# Substitutions in a minibinder against a PepSY domain-containing protein

The target is a PepSY domain-containing protein from Planctomycetota.

Target sequence: MIDVKQASKLAIEYFTTLFENKYSNLTLEEVEVSGDGKYWYITLGYDIDKPFSVTLPLRKTGREYKRFKIDVESGKVLSMQIRKPDQIQNF

Starting minibinder: SREERALQLLTSYLQAFEVNIELRSGSPPSAEQERIIDRLLRRFRRSALRAVARFFRGRISYRRVLRIFRREYRRMLRELNRELGLRPPRQ

The predicted pose of the binder on its target:
Amino acid sequence: MIDVKQASKLAIEYFTTLFENKYSNLTLEEVEVSGDGKYWYITLGYDIDKPFSVTLPLRKTGREYKRFKIDVESGKVLSMQIRKPDQIQNF
Amino acid sequence: SREERALQLLTSYLQAFEVNIELRSGSPPSAEQERIIDRLLRRFRRSALRAVARFFRGRISYRRVLRIFRREYRRMLRELNRELGLRPPRQ
């Protein structure tokens, strides 16, 4: 059984391995446990660096979110999904 | 129970805040930074426990507790960045 610090570390390691240094301002935005206690839901937010976005002067630095589903018992990252800003509207 | 879950989630957010400090800093906080961090944590805990108490008394829903936790947590992160200068560098 893993706690939220362990789950967050796993999500961060999974994220940083896939994206390396292609992000900035990585933040642990949300934590939640499923109703049955079997899954951690960890949301990471980060700024994206888009070196090929010369055609988008109207767009400021983009911020993206990923929600990780992690098995509480095994610590396995089961999924990583895009989490849109409007899905975080509960802020 | 939902009551136990609310207290578990409160603790989880305190731990998540510690993870964010680790993400932003490559070294331990100074004694002065620790005092500020402790003040932010105490304010969050006080606000979150107030929400939990209202929930236990039937004054607000469990869903409202979750929203209050997320709102107060994000406030704490913003204040961390503002007061301590601990946000990740952009460069």

All structures and binding effects described here are computational predictions rather than measurements.

## 1. L23F

Leu23, in the binder's first helix, rests against Ile12 of the target's helix. With phenylalanine in its place, predicted binding is much weaker, and the starting design remains the parent sequence. The ring keeps the Ile12 contact and reaches target Leu26, while the binder's Arg5 loses its packing against target Val33. A rigid aromatic group may be too bulky here for the helix to sit comfortably.

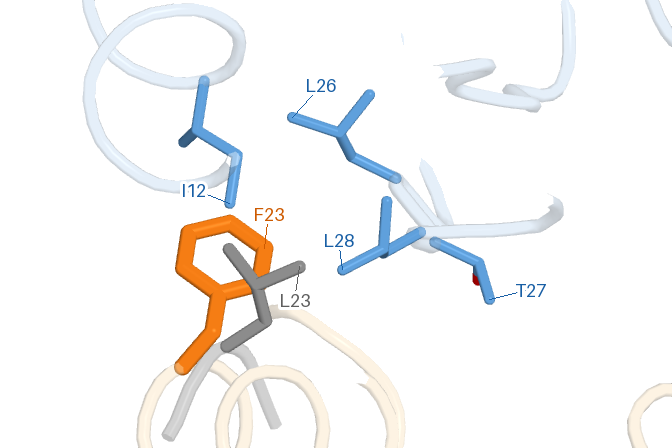
L23F beside target Ile12, Leu26, Thr27 and Leu28, with the old side chain in gray, the new one in orange and target residues in blue. Dashes in these pictures mark polar contacts in a single prediction; only those that persist from model to model count as bonds in the text.

## 2. R5Y and R70M

Arg5, in the first helix, lies against target Val33 and hydrogen-bonds to the backbone of target Gly35. Arg70, in the third helix, contacts target Glu30. Together the substitutions are predicted to destabilize the complex, and neither is kept. Met70 still touches Glu30, but Tyr5 finds no lasting partner, and binder Leu9 loses target Val31. The missing hydrogen bond or the loss of positive charge near an acidic surface could be responsible.

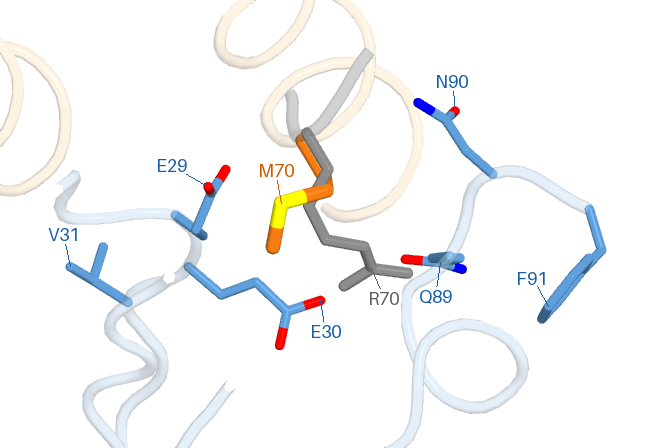
R70M with target Glu29, Glu30, Val31, Gln89, Asn90 and Phe91.

## 3. R74I

Arg74, in the third helix, leans on the target's C-terminal Phe91. Isoleucine is predicted to be neutral, so the parent sequence stands. Ile74 retains Phe91 and adds target Glu29, suggesting that nonpolar packing can serve here about as well as arginine does.

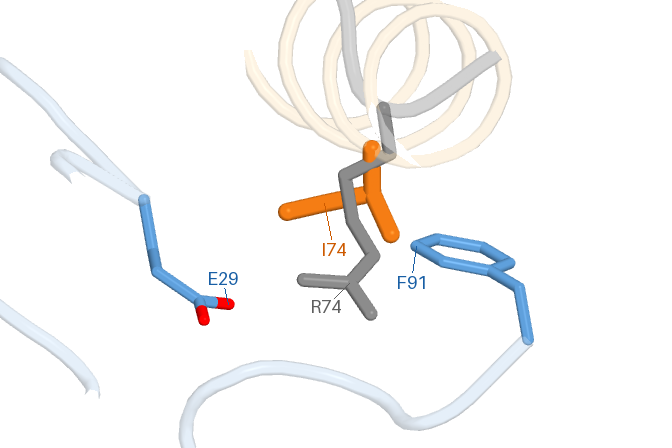
R74I with target Glu29 and Phe91.

## 4. R67K

Arg67, also in the third helix, has no consistent contact with the target. Lysine leaves predicted binding essentially unchanged and is not adopted. It preserves the charge and reaches target Phe91, while binder Arg70 loses its packing against target Glu30, so the changes may offset each other.

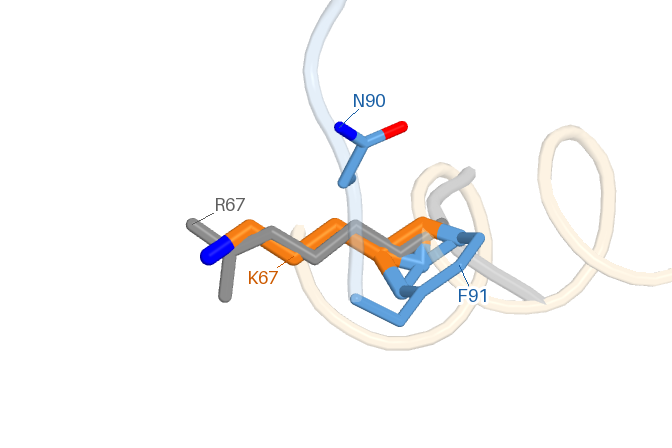
R67K near target Asn90 and Phe91.

## 5. S12A and Q15D

In the first helix, Ser12 sits against target Val4 and Trp40, and Gln15 against target Val4 and Lys5. The double substitution is predicted to stabilize the complex, and this variant becomes the parent sequence.

Both new residues keep the same partners. In addition, binder Gln8 now meets target Trp40, and binder Leu9 meets target Glu32. Alanine favors helices and presents a methyl group to a hydrophobic patch, while aspartate places a negative charge near Lys5. Either could explain the gain, and their contributions cannot be separated.

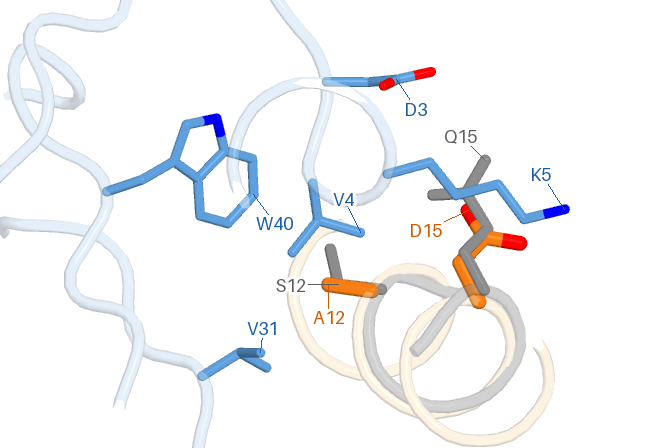
S12A and Q15D with target Asp3, Val4, Lys5, Val31 and Trp40.

## 6. N20R

Asn20, in the first helix, lies against target Leu28 and hydrogen-bonds to its backbone. With arginine here, the variant is far less likely to bind, by the model, and is discarded. No reliable bound arrangement emerges, so new contacts cannot be described. A short amide probably fits against this target strand in a way that a long, charged side chain cannot.

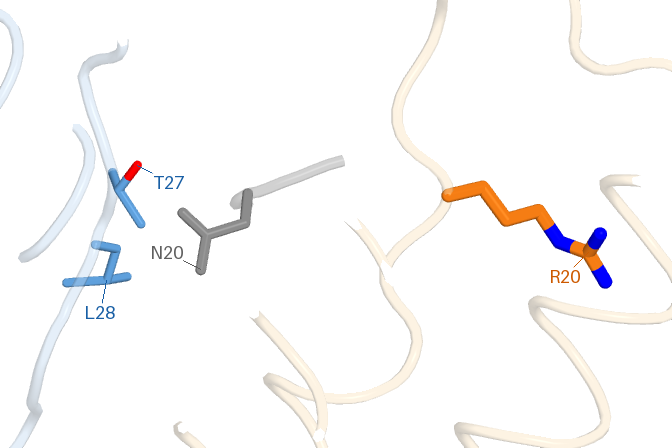
N20R near target Thr27 and Leu28, with the variant superimposed on the earlier design's pose.

## 7. R90K

Arg90, in the binder's C-terminal loop, has no persistent target partner. Lysine is predicted to be tolerated without benefit, and the parent sequence is retained. Lys90 only grazes target Tyr23, Ser24 and Asp49, as might be expected of a conservative change at the periphery.

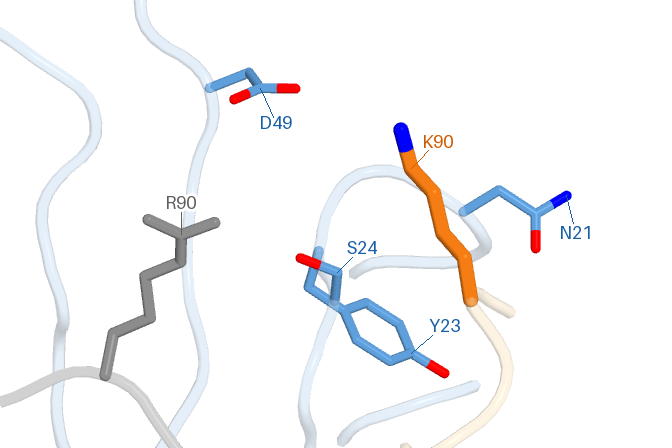
R90K near target Asn21, Tyr23, Ser24 and Asp49, with the old binder superimposed on the new pose.

## 8. R74E and Q91R

In the parent sequence, Arg74 only brushes target Ile88 and Gln89, and the binder's terminal Gln91 makes no regular contact. The pair is predicted to be neutral and is not carried forward. Glu74 has no stable partner, and Arg91 lightly touches target Glu20, Asn21 and Tyr23. Even charge reversal seems acceptable at position 74, although compensation by Arg91 cannot be excluded.

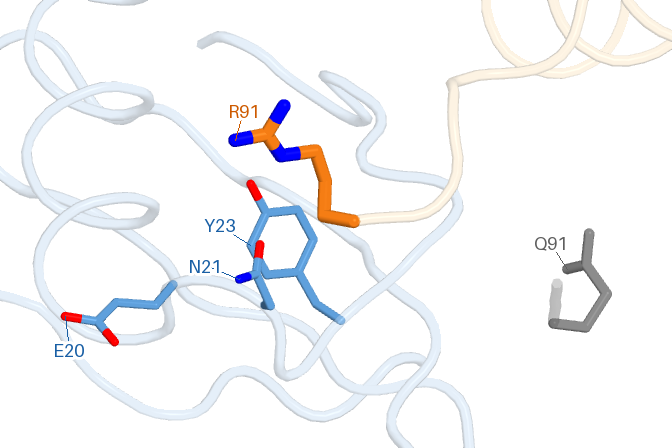
Q91R near target Glu20, Asn21 and Tyr23, with the old binder superimposed on the new pose.

## 9. R70E and Q91E

The binder's Arg70 now rests against target Glu30 and Phe91, whereas its Gln91 is unengaged. Glutamate at both positions is predicted to be strongly deleterious, and the variant is rejected. Glu70 brings a negative charge close to target Glu30, while Glu91 stays out of contact. Repulsion at position 70 is the likelier cause, though that substitution is not tested alone.

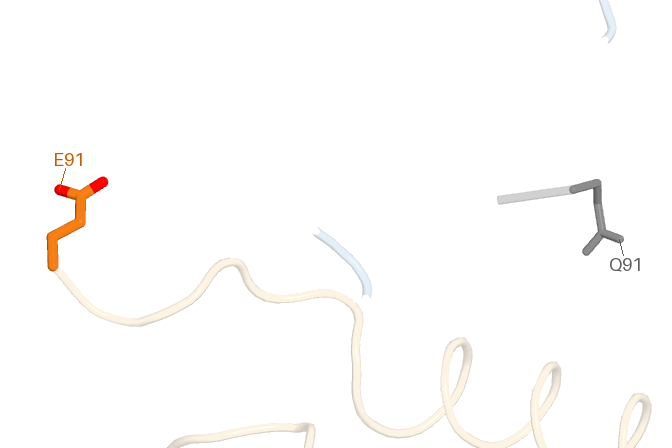
Q91E, with the old binder superimposed on the new pose and no target residue close enough to draw.

## 10. R90Y

Tyrosine replaces Arg90, which has no settled contact from the binder's terminal loop. Predicted binding is about the same, leaving the parent sequence in place. Tyr90 merely skims target Ser24, apparently finding no surface on which to bury its ring.

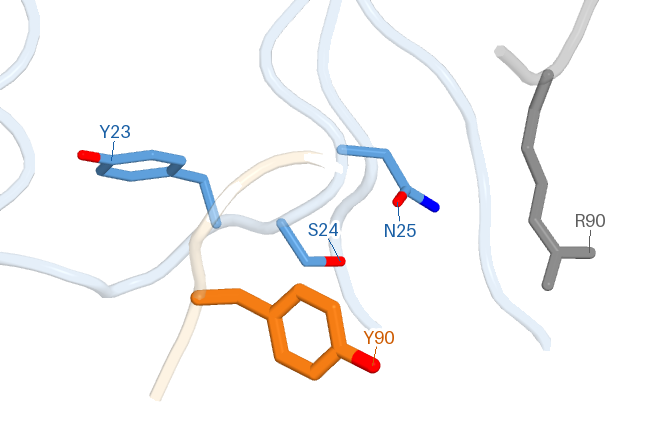
R90Y near target Tyr23, Ser24 and Asn25, with the old binder superimposed on the new pose.

## 11. A12S and D15E

The binder's Ala12 contacts target Val4 and Trp40, and its Asp15 contacts target Val4 and Lys5. Restoring serine while lengthening the acidic side chain gives weaker predicted binding, so Ala12 and Asp15 stay.

Glu15 keeps both partners, but Ser12 touches only Val4. The contacts of binder Gln8 with target Trp40 and of binder Leu9 with target Glu32, gained in variant 5, disappear. Because position 15 is still acidic, its charge alone seems insufficient. Alanine's nonpolar surface, aspartate's shorter reach, or both may matter.

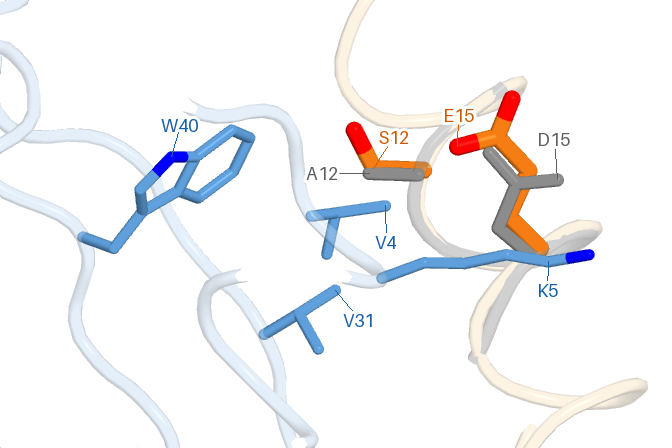
A12S and D15E with target Val4, Lys5, Val31 and Trp40.

## 12. R71Y and R90K

Neither Arg71, in the third helix, nor Arg90, in the terminal loop, engages the target consistently. These substitutions are predicted to be tolerated but offer no advantage, and they are set aside. Tyr71 remains without a partner and Lys90 only brushes target Ser24, which probably explains the lack of effect.

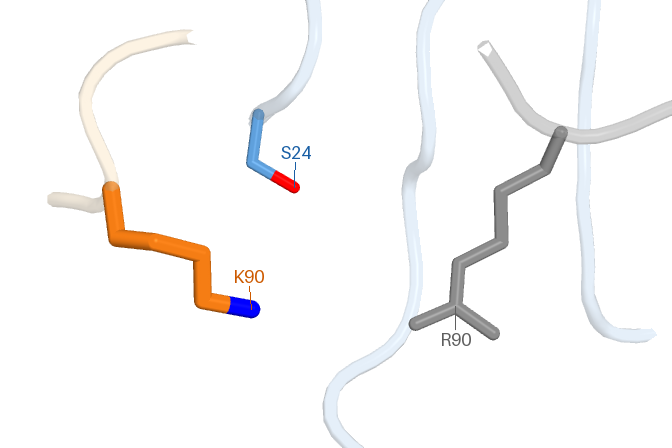
R90K near target Ser24, with the old binder superimposed on the new pose.

## 13. V19A and L77V

Val19, in the first helix, nestles among target Lys5, Ser8 and Leu28. Leu77, in the third, lightly touches target Thr27, Leu28 and Glu29. Shortening both is predicted to be severely damaging, and the parent sequence is kept.

Ala19 makes only marginal contact with Leu28, and Val77 with Thr27. Binder Gln8 and Leu9 also lose target Trp40 and Glu32, respectively. An underfilled space at position 19 is a plausible cause, but valine's poorer helix propensity at position 77 could contribute.

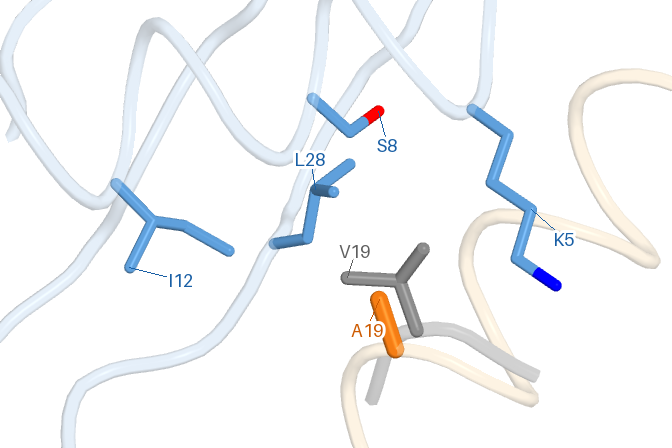
V19A with target Lys5, Ser8, Ile12 and Leu28.

## 14. L9N

Leu9, in the first helix, lies across the target strand at Val31, Glu32 and Val33. With asparagine, predicted binding is stronger, and the variant becomes the new parent sequence.

Asn9 keeps the Glu32 contact and forms a hydrogen bond to the Val33 backbone. Binder Ala16 gains target Val31 and binder Leu66 gains target Glu32, while binder Gln8 and Val19 lose target Trp40 and Ser8, respectively. The amide probably satisfies an exposed backbone group that leucine could only cover, much as binder Asn20 does farther along the strand.

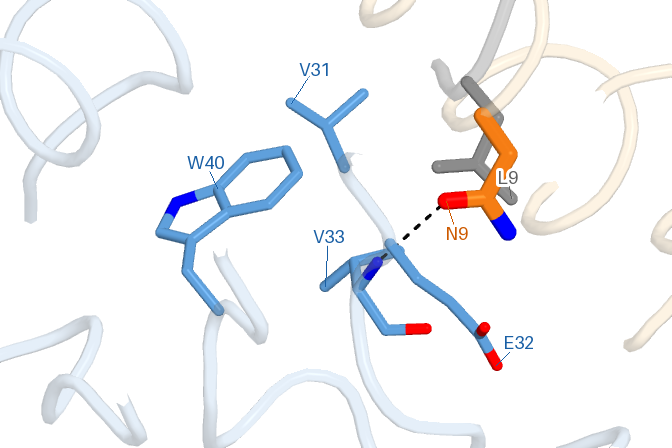
L9N with target Val31, Glu32, Val33 and Trp40.

## 15. N20K and R67F

The binder's Asn20 contacts target Leu28 and hydrogen-bonds to its backbone, while its Arg67 just reaches target Asn90. This combination is predicted to destabilize the complex greatly and is dropped.

Lys20 keeps the Leu28 interactions and adds a hydrogen bond to target Thr27, while Phe67 has no lasting contact. However, the binder shifts. Its Tyr13 engages target Leu28, its Gln8 leaves target Val33, and its Arg5 loses hydrogen bonds to the target backbone at Gly35 and Asp36. Taken with N20R, this suggests that a long side chain at position 20 displaces the helix, although Phe67 may share responsibility.

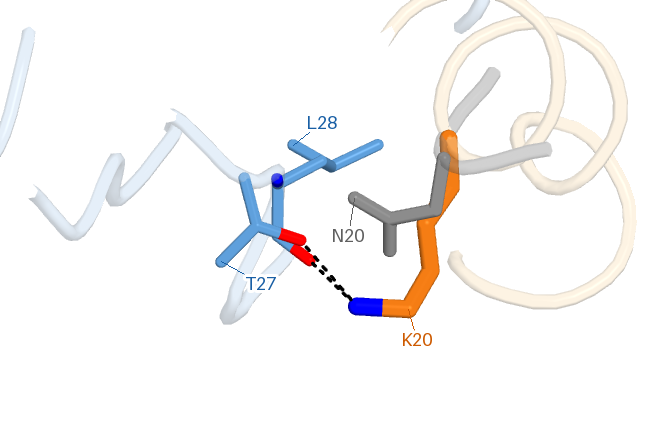
N20K with target Thr27 and Leu28.

## 16. L23M and R63L

The binder's Leu23 touches target Ile12, while Arg63, in the third helix, has no regular partner. The substitutions are predicted to be neutral, and the parent sequence is unchanged. Met23 reaches target Ile12 and Leu26, Leu63 stays unengaged, and binder Arg5 loses its hydrogen bond to target Asp36. Phenylalanine reached the same residues from position 23, so the contacts do not explain the different outcomes. Methionine's flexibility may make it easier to accommodate.

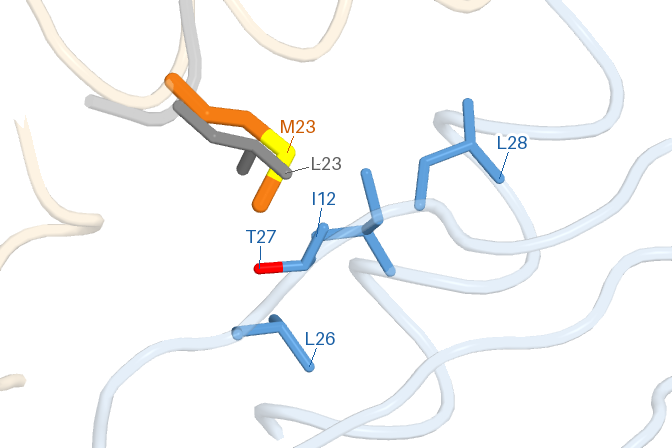
L23M with target Ile12, Leu26, Thr27 and Leu28.

## 17. Q91R

The binder's terminal Gln91 has no sustained contact with the target. Arginine makes no appreciable difference to predicted binding and is not retained. Although binder Val19 regains target Ser8, Arg91 itself remains unengaged, suggesting that the terminus contributes little.

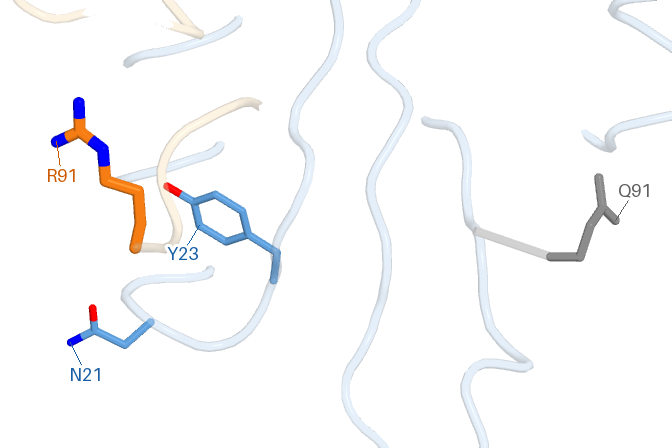
Q91R near target Asn21 and Tyr23, with the old binder superimposed on the new pose.

## The resulting design

The best design overall is variant 14, which carries L9N, S12A and Q15D. Its predicted binding is much stronger than that of the starting design, and its interface is modelled with confidence.

Final sequence: SREERALQNLTAYLDAFEVNIELRSGSPPSAEQERIIDRLLRRFRRSALRAVARFFRGRISYRRVLRIFRREYRRMLRELNRELGLRPPRQ

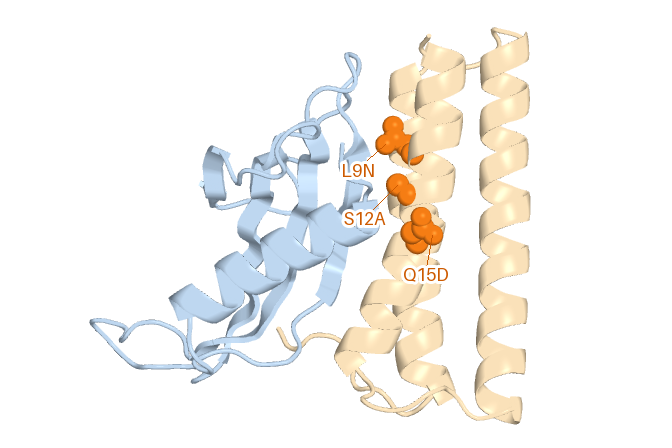
The final complex, with the target in pale blue, the binder in pale orange and the side chains that differ from the start as orange spheres.

## What the predictions favor

The predictions favor a binder whose first helix hydrogen-bonds along the target's exposed backbone. Short amides suit binder positions 9 and 20, where they meet target Val33 and Leu28. The binder's Arg5 anchors to the target's Gly35–Asp36 loop, its Tyr13 to the Val31 backbone, its Tyr73 to the Leu28 backbone and its Arg24 to Thr27.

Among these anchors, modestly sized nonpolar side chains are favored: alanine at position 12 against target Val4 and Trp40, valine at 19 against target Leu28, and leucine or methionine at 23 against target Ile12. Charges should complement the target, with binder Asp15 and Glu18 beside target Lys5, and binder Arg70 beside target Glu30 and Glu32. Binder positions 63, 71, 74, 90 and 91 appear permissive, although Arg74 forms a salt bridge with target Glu30 in the final model.

The predictions argue against long basic residues at binder position 20 and phenylalanine at 23. Less certainly, because these changes were made in pairs, they also disfavor an acid at 70, the loss of Arg5 and a smaller side chain at 19.